The target was an EthD domain-containing protein from Mesorhizobium sp. 131-2-1.

Target sequence: MAKMLVIYKTPADPEAFDRHYFEVHVPLAKKLPGLRRYDISRRPIIKRSAGEMPYLVGTLYFDSLADMQSAFATEIGIACAADRRILAPGDDDLTMLLFDVDEV

Starting minibinder sequence: NKKEEEKLFKKILKMLPKLEKLIQKLINEGDKKKYAITLIQLIIFIFIAMKSEDKLELFKIAYSSMKFAESQIKAKIKKEKKKKKQ

Backbone model:
Amino acid sequence: MAKMLVIYKTPADPEAFDRHYFEVHVPLAKKLPGLRRYDISRRPIIKRSAGEMPYLVGTLYFDSLADMQSAFATEIGIACAADRRILAPGDDDLTMLLFDVDEV
Amino acid sequence: NKKEEEKLFKKILKMLPKLEKLIQKLINEGDKKKYAITLIQLIIFIFIAMKSEDKLELFKIAYSSMKFAESQIKAKIKKEKKKKKQ
Repeated sequence: MAKMLVIYKTPADPEAFDRHYFEVHVPLAKKLPGLRRYDISRRPIIKRSAGEMPYLVGTLYFDSLADMQSAFATEIGIACAADRRILAPGDDDLTMLLFDVDEV
Repeated sequence: NKKEEEKLFKKILKMLPKLEKLIQKLINEGDKKKYAITLIQLIIFIFIAMKSEDKLELFKIAYSSMKFAESQIKAKIKKEKKKKKQ
């Protein structure tokens, strides 16, 4: 199993962000081939560390990093990545982590 | 829906200069650069959409994304005006 963890900072217009995210981004991402699960953080987020408070944490689940990479090479995947950059235009507007998962 | 595609494409083309003008109103050079990159990414996405079998769906996404970008840039301009007055 692999995860894509996307952590957004607070956008300039949170209401517009939420509207676009749920009306456009989520339905588009649900079309990704091989996507097994997609969940988001419920507000409030409890942060037990220093640093900026995240606004929204999204997690996308795939069977492997290879399946994830294949999904994001498709037309839908390229559209998702483009829309993610629009939601978070700067490199410091989101953190994105891609990794295989071990159960411990 | 070729008629709907053409109508939406015209809306998309109208939005590009609007976004460029808004980006130029920003004072912060870092914000100008990141939204200029956003505009380039939108243009690339539009070209991908033009070649897609799902053209109408991708145009709808592009237009909605442009409206969102417009909202975010306007909010940034507003924040800059507040900082100037402080």

All structures and binding outcomes described here were computed, and none was measured in an assay.

Carrying Ile44Lys + Phe68Tyr, the binder was predicted to bind more strongly than the starting design and became the current lead. On its third helix, Tyr68 kept the phenylalanine's contacts with target Ala16, Phe17, His20, Ile86 and Leu87, and added a hydrogen bond to the Leu87 backbone. The hydroxyl may have helped anchor the ring in this largely nonpolar patch. Position 44 made no lasting contact as either residue, but an indirect contribution could not be excluded.

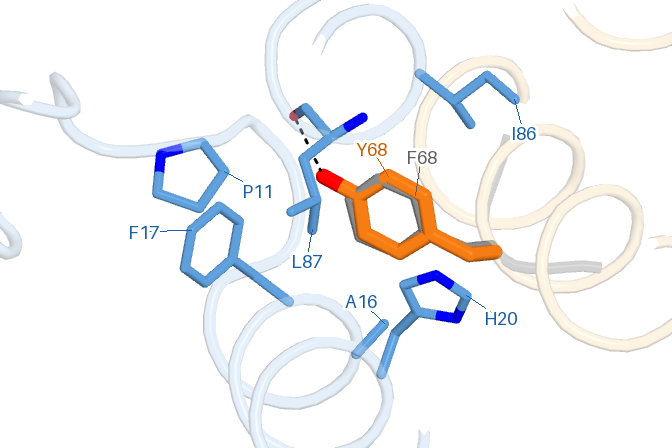
Phe68Tyr is shown with target Phe17, His20, Ile86 and Leu87, with the old side chain in gray, the new one in orange and target residues in blue. Dashes in these pictures mark polar contacts in a single prediction; the text follows the consensus of the predictions, so the two can differ.

Modeling suggested that, upon Tyr68Arg + Ala75Arg, the binder lost much of its affinity. It could not be placed reliably on the target, so the new contacts were unknown. Putting a charge into the nonpolar site of Tyr68 was a plausible cause, although Arg75 also replaced a small residue that had touched target Ala12.

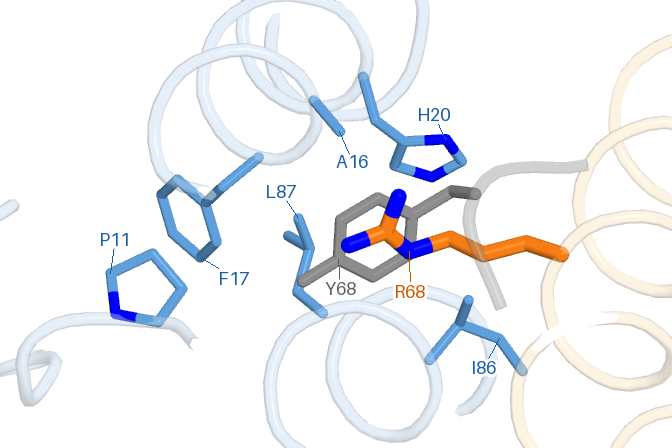
Tyr68Arg is shown with target Ala16, Phe17, His20, Ile86 and Leu87.

Lys34Arg + Ile61Tyr + Lys79Leu was a predicted improvement for binding and was carried forward. On the binder's second helix, Arg34 stayed against target Pro89 and Gly90, keeping the salt bridge to Asp92 but not that to Asp93. Tyr61 extended the isoleucine's contact with target Val24 to Pro27 and Leu28, while Leu79 lay clear of the target. Broader nonpolar coverage at position 61 may have contributed.

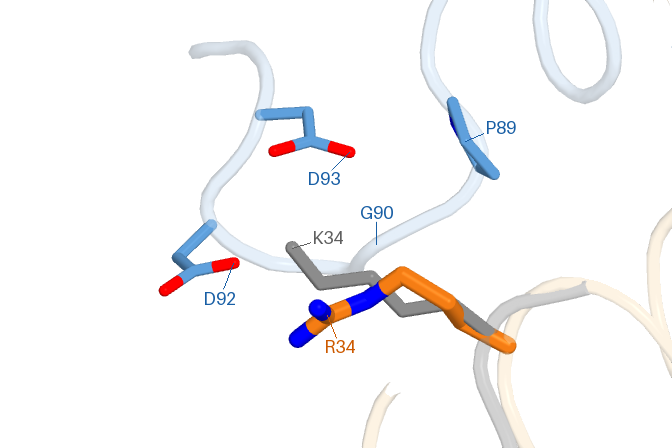
Lys34Arg is shown with target Pro89, Gly90, Asp92 and Asp93.

The computed effect of Leu42Phe + Phe45Val was strongly unfavorable. Phe42 met target Ile86 as the leucine had. Val45, however, reached only Ala79, whereas the phenylalanine had also covered target Leu28 and Asp83, suggesting that the smaller side chain left this part of the interface underfilled.

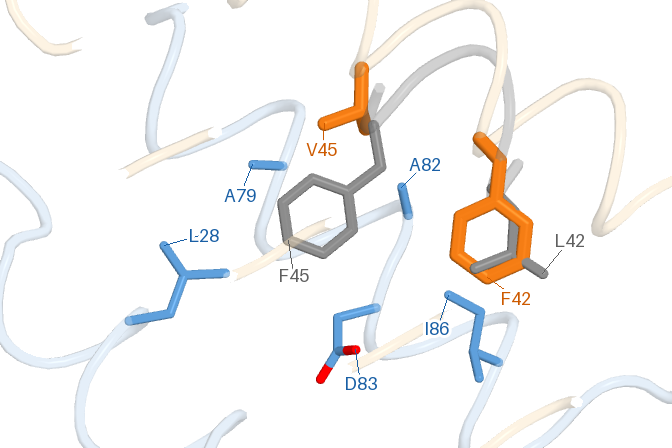
Phe45Val + Leu42Phe is shown with target Leu28, Ala79, Asp83 and Ile86.

With Gln72Arg, predicted binding was essentially unaffected, and the current lead stood. The glutamine had only grazed the target, and the arginine formed a salt bridge with target Asp13. Ion pairs at an interface edge often yield little, because water solvates the separate charges well.

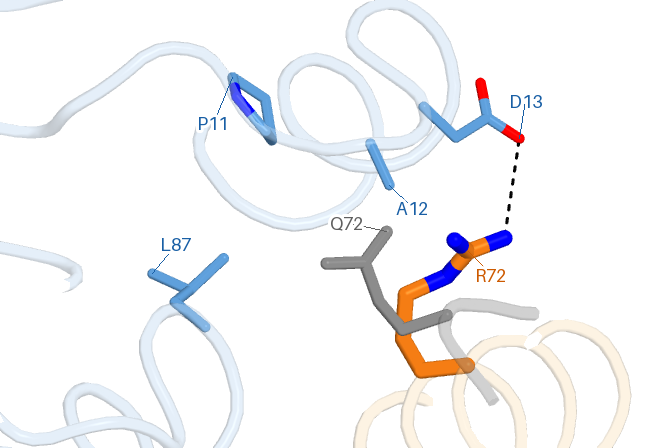
Gln72Arg is shown with target Pro11, Ala12, Asp13 and Leu87.

Thr38Val made the binder a tighter partner in the model and was retained. The threonine had rested on target Ile86, and the valine touched Arg85 and Pro89 as well. Exchanging a hydroxyl for a methyl group preserves shape while removing polarity, which probably suited this nonpolar surface.

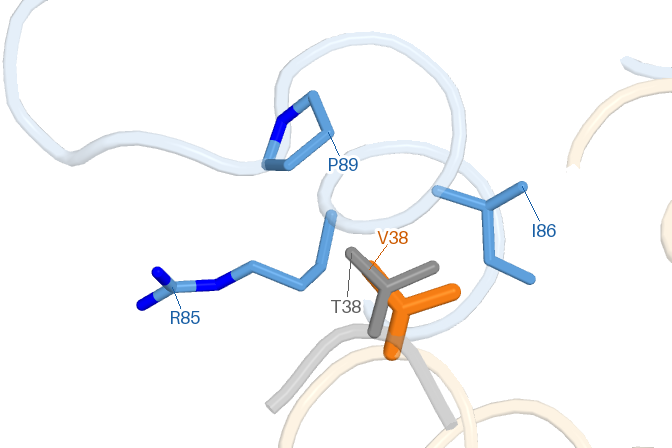
Thr38Val is shown with target Arg85, Ile86 and Pro89.

Carrying Gln41Asp, the binder was probably weaker than the current lead. The glutamine had lain against target Ala82 and Arg85. The aspartate kept the Ala82 contact and formed a salt bridge with Arg85, while binder Phe45 lost touch with target Asp83. The ion pair may not have repaid the cost of partly burying a carboxylate.

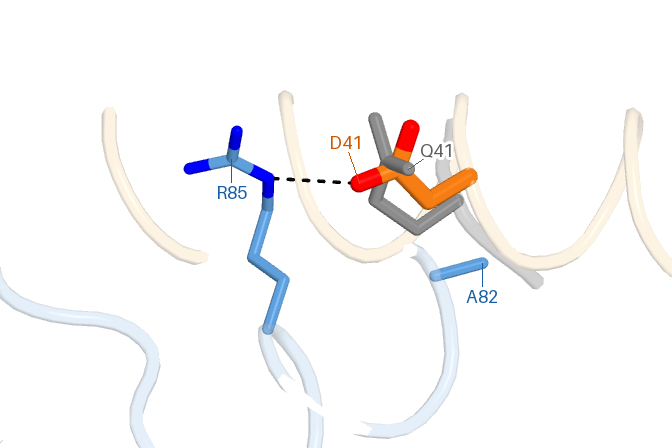
Gln41Asp is shown with target Ala82 and Arg85.

Modeling suggested that, upon Arg34Met + Ile48Thr + Glu57Asp + Ser71Asn, the binder gained affinity, and this design became the current lead. Met34 preserved the contacts with target Pro89 and Gly90, so a positive charge seemed dispensable there. Thr48 kept target Glu75 and Ile78 but lost Ala79, Asp57 maintained the salt bridge to target Lys31, and Asn71 gave up the serine's marginal contacts. Binder Leu58 newly met target Ile76, but the contacts did not clearly explain the gain.

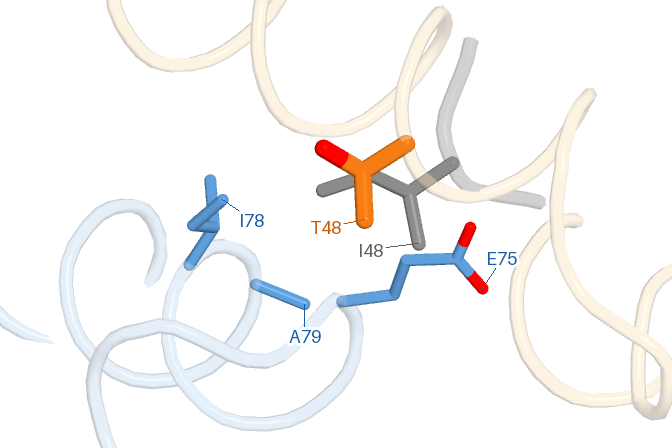
Ile48Thr is shown with target Glu75, Ile78 and Ala79.

Tyr61Asn + Tyr68Leu was a large setback for predicted binding. Asn61 retained target Val24 but no longer reached Pro27 or Leu28. Leu68 lost target Phe17 while keeping the other neighbors of the ring. Both mutations reduced the binder's nonpolar coverage, and either could have been responsible.

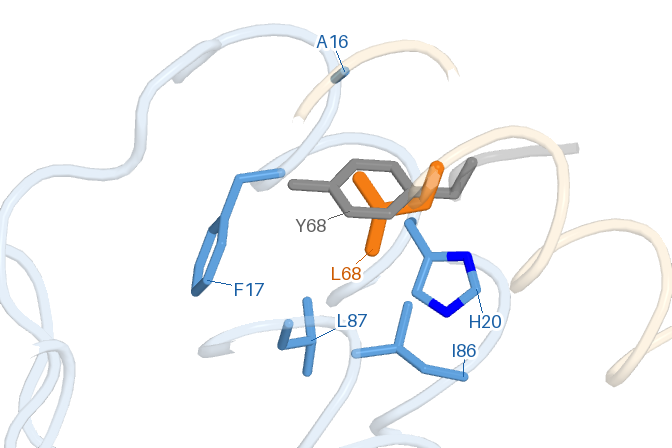
Tyr68Leu is shown with target Ala16, Phe17, His20, Ile86 and Leu87.

The computed effect of Tyr35Leu + Lys51Arg + Tyr68His was strongly unfavorable, and no trustworthy binding arrangement emerged. In the current lead, Tyr35 had contacted target Pro89 and Lys51 had only brushed target Glu75. The smaller, more polar histidine may have been a poor substitute in the site of Tyr68, though its effect was not isolated.

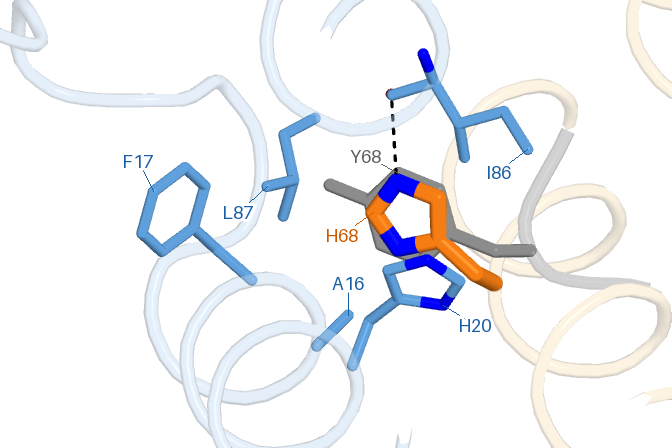
Tyr68His is shown with target Ala16, Phe17, His20, Ile86 and Leu87.

Ile37Asn + Thr48Val + Tyr61Met + Lys84Ala enhanced predicted binding and was carried forward. Val48 recovered target Ala79 alongside Glu75 and Ile78. Met61 covered target Val24, Pro27 and Leu28 as the tyrosine had, suggesting that reach mattered more than aromaticity. Asn37 loosened the contact with target Arg85, and position 84 remained outside the interface. Binder Lys51 also regained a salt bridge to target Glu75, leaving several possible sources of the gain.

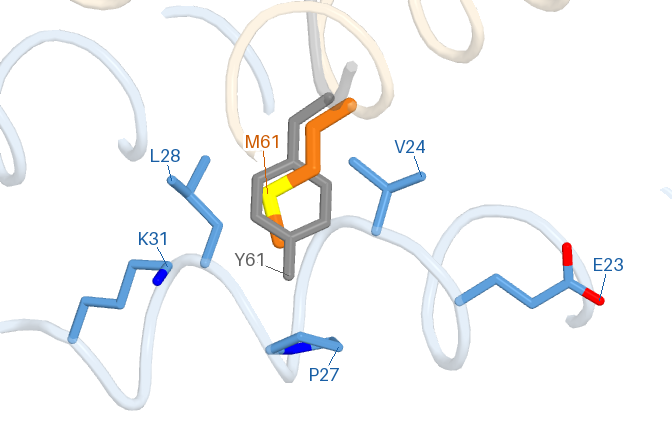
Tyr61Met is shown with target Val24, Pro27, Leu28 and Lys31.

Ile23Val + Asn37Ala + Gln41Ser + Phe59Leu made the binder a much looser partner in the model. Ala37 still skimmed target Arg85, and Ser41 still met Ala82 and Arg85. Elsewhere, binder Tyr35, Val48 and Asp57 lost their contacts with target Pro89, Ala79 and Lys31, respectively. Positions 23 and 59 lay outside the interface, so shrinking them may have disturbed the packing of the binder's own helices.

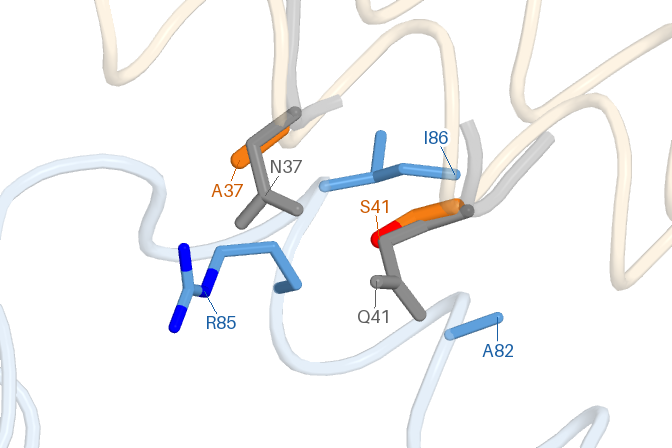
Gln41Ser + Asn37Ala is shown with target Ala82, Arg85 and Ile86.

Carrying Asn37Gln + Phe45Leu + Asp57Thr + Ser65Thr, the binder was probably far weaker than the current lead. Gln37 gained a hydrogen bond to target Arg85, but Leu45 traded target Leu28 and Asp83 for Ala82. Thr65 kept the hydrogen bond to target Asp83, lost that to His20, and pressed against His20 and Ile86. Thr57 could not form a salt bridge with target Lys31, and binder Asp54 and Leu58 also disengaged from that lysine. The losses around Leu28 and Lys31 plausibly outweighed the new contacts.

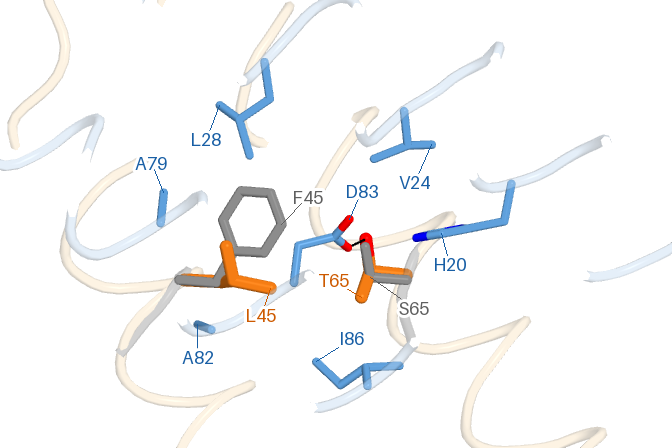
Phe45Leu + Ser65Thr is shown with target His20, Leu28, Ala79, Asp83 and Ile86.

Modeling suggested that, upon Gln41Asp + Phe45Ile, the binder lost affinity. Asp41 again paired with target Arg85. Ile45 contacted target Ala79, Ala82 and Asp83 but, like valine and leucine, fell short of Leu28. Since Gln41Asp alone had been unfavorable in an earlier design, the isoleucine's share was uncertain.

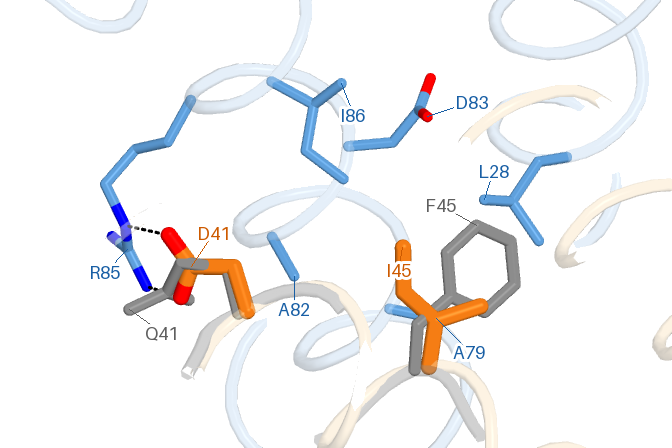
Phe45Ile + Gln41Asp is shown with target Leu28, Ala79, Asp83 and Arg85.

Tyr35Phe + Leu42Met + Met61Ile + Tyr68Ile was a severe setback for predicted binding, and the binder's position on the target became uncertain. The replaced residues had engaged target Pro89, Ile86, the Val24 patch and the Phe17 patch, respectively. Loss of the ring at position 68 was a reasonable suspect, though only one of several.

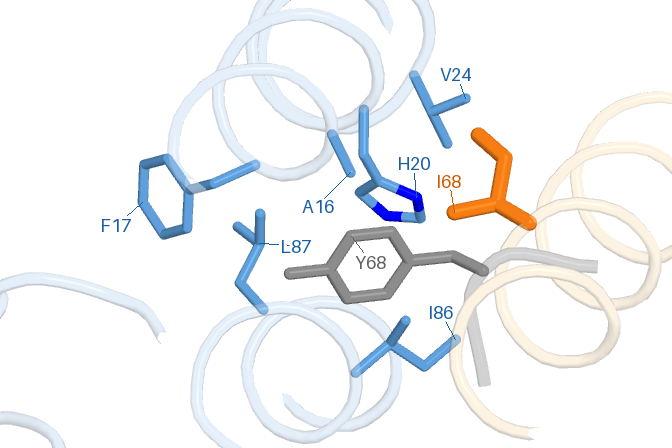
Tyr68Ile is shown with target Ala16, Phe17, His20, Ile86 and Leu87.

The computed effect of Gln41Asp + Asp57Met was unfavorable. Asp41 once more formed its salt bridge with target Arg85. Met57 replaced the salt bridge to target Lys31 with simple packing, and binder Leu58 lost contact with that lysine. The aspartate at position 41 could have accounted for the decline, so the cost of Met57 remained unresolved.

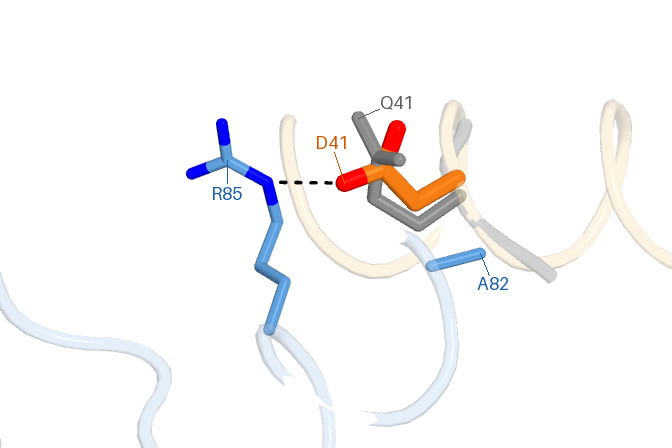
Gln41Asp is shown with target Ala82 and Arg85.

Introduced into the current lead, Gln72Arg again left predicted binding about the same and was not retained. The glutamine had made no lasting contact, and the arginine's salt bridge to target Asp13 brought no evident benefit.

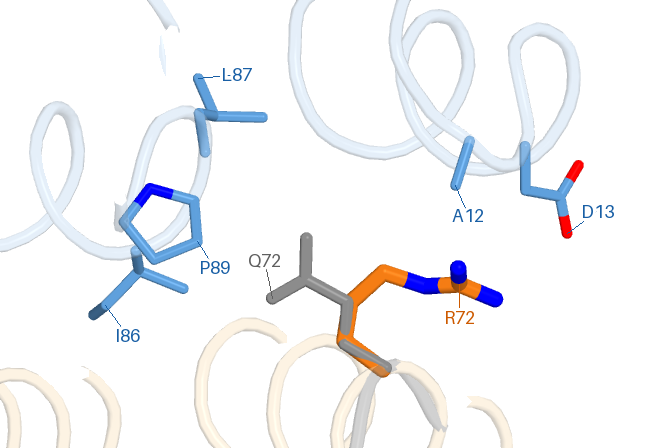
Gln72Arg is shown with target Ala12, Asp13 and Leu87.

The best design overall was therefore the one produced by Ile37Asn + Thr48Val + Tyr61Met + Lys84Ala. It had a confidently modeled interface and was predicted to bind far better than the starting design.

Final sequence: NKKEEEKLFKKILKMLPKLEKLIQKLINEGDKKMYANVLIQLIKFIFVAMKSEDKLDLFKMAYSSMKYAENQIKAKIKLEKKKAKQ

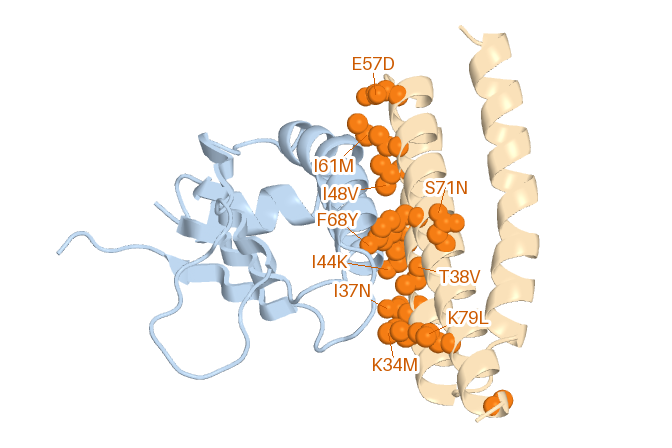
The whole final complex is shown with the target in pale blue, the binder in pale orange and side chains that differ from the start as orange spheres.

Overall, the predictions favored a largely nonpolar interface carried by the binder's second and third helices. They favored a large aromatic residue, as in Tyr68, against target Ala16, Phe17, His20, Ile86 and Leu87, and Phe45 spanning target Leu28, Ala79 and Asp83. Position 61 suited a long side chain, methionine or tyrosine, across target Val24, Pro27 and Leu28. Valine was preferred to threonine at position 38, near target Pro89, which binder Met34 and Tyr35 also covered. Binder Leu42 met target Ile86, and Val48 met Glu75, Ile78 and Ala79.

Among polar contacts, the favored design kept a neutral Gln41 beside target Arg85, Ser65 hydrogen-bonded to target His20 and Asp83, Asp54 and Asp57 paired with target Lys31, and Lys51 paired with target Glu75. The predictions argued against aspartate at position 41 and gave no reward for arginine at 72, despite the salt bridges both formed. They also disfavored designs that shrank Phe45, put a smaller or charged residue at 68, placed asparagine at 61 or trimmed Ile23 and Phe59, although these mutations were only examined in combination with others.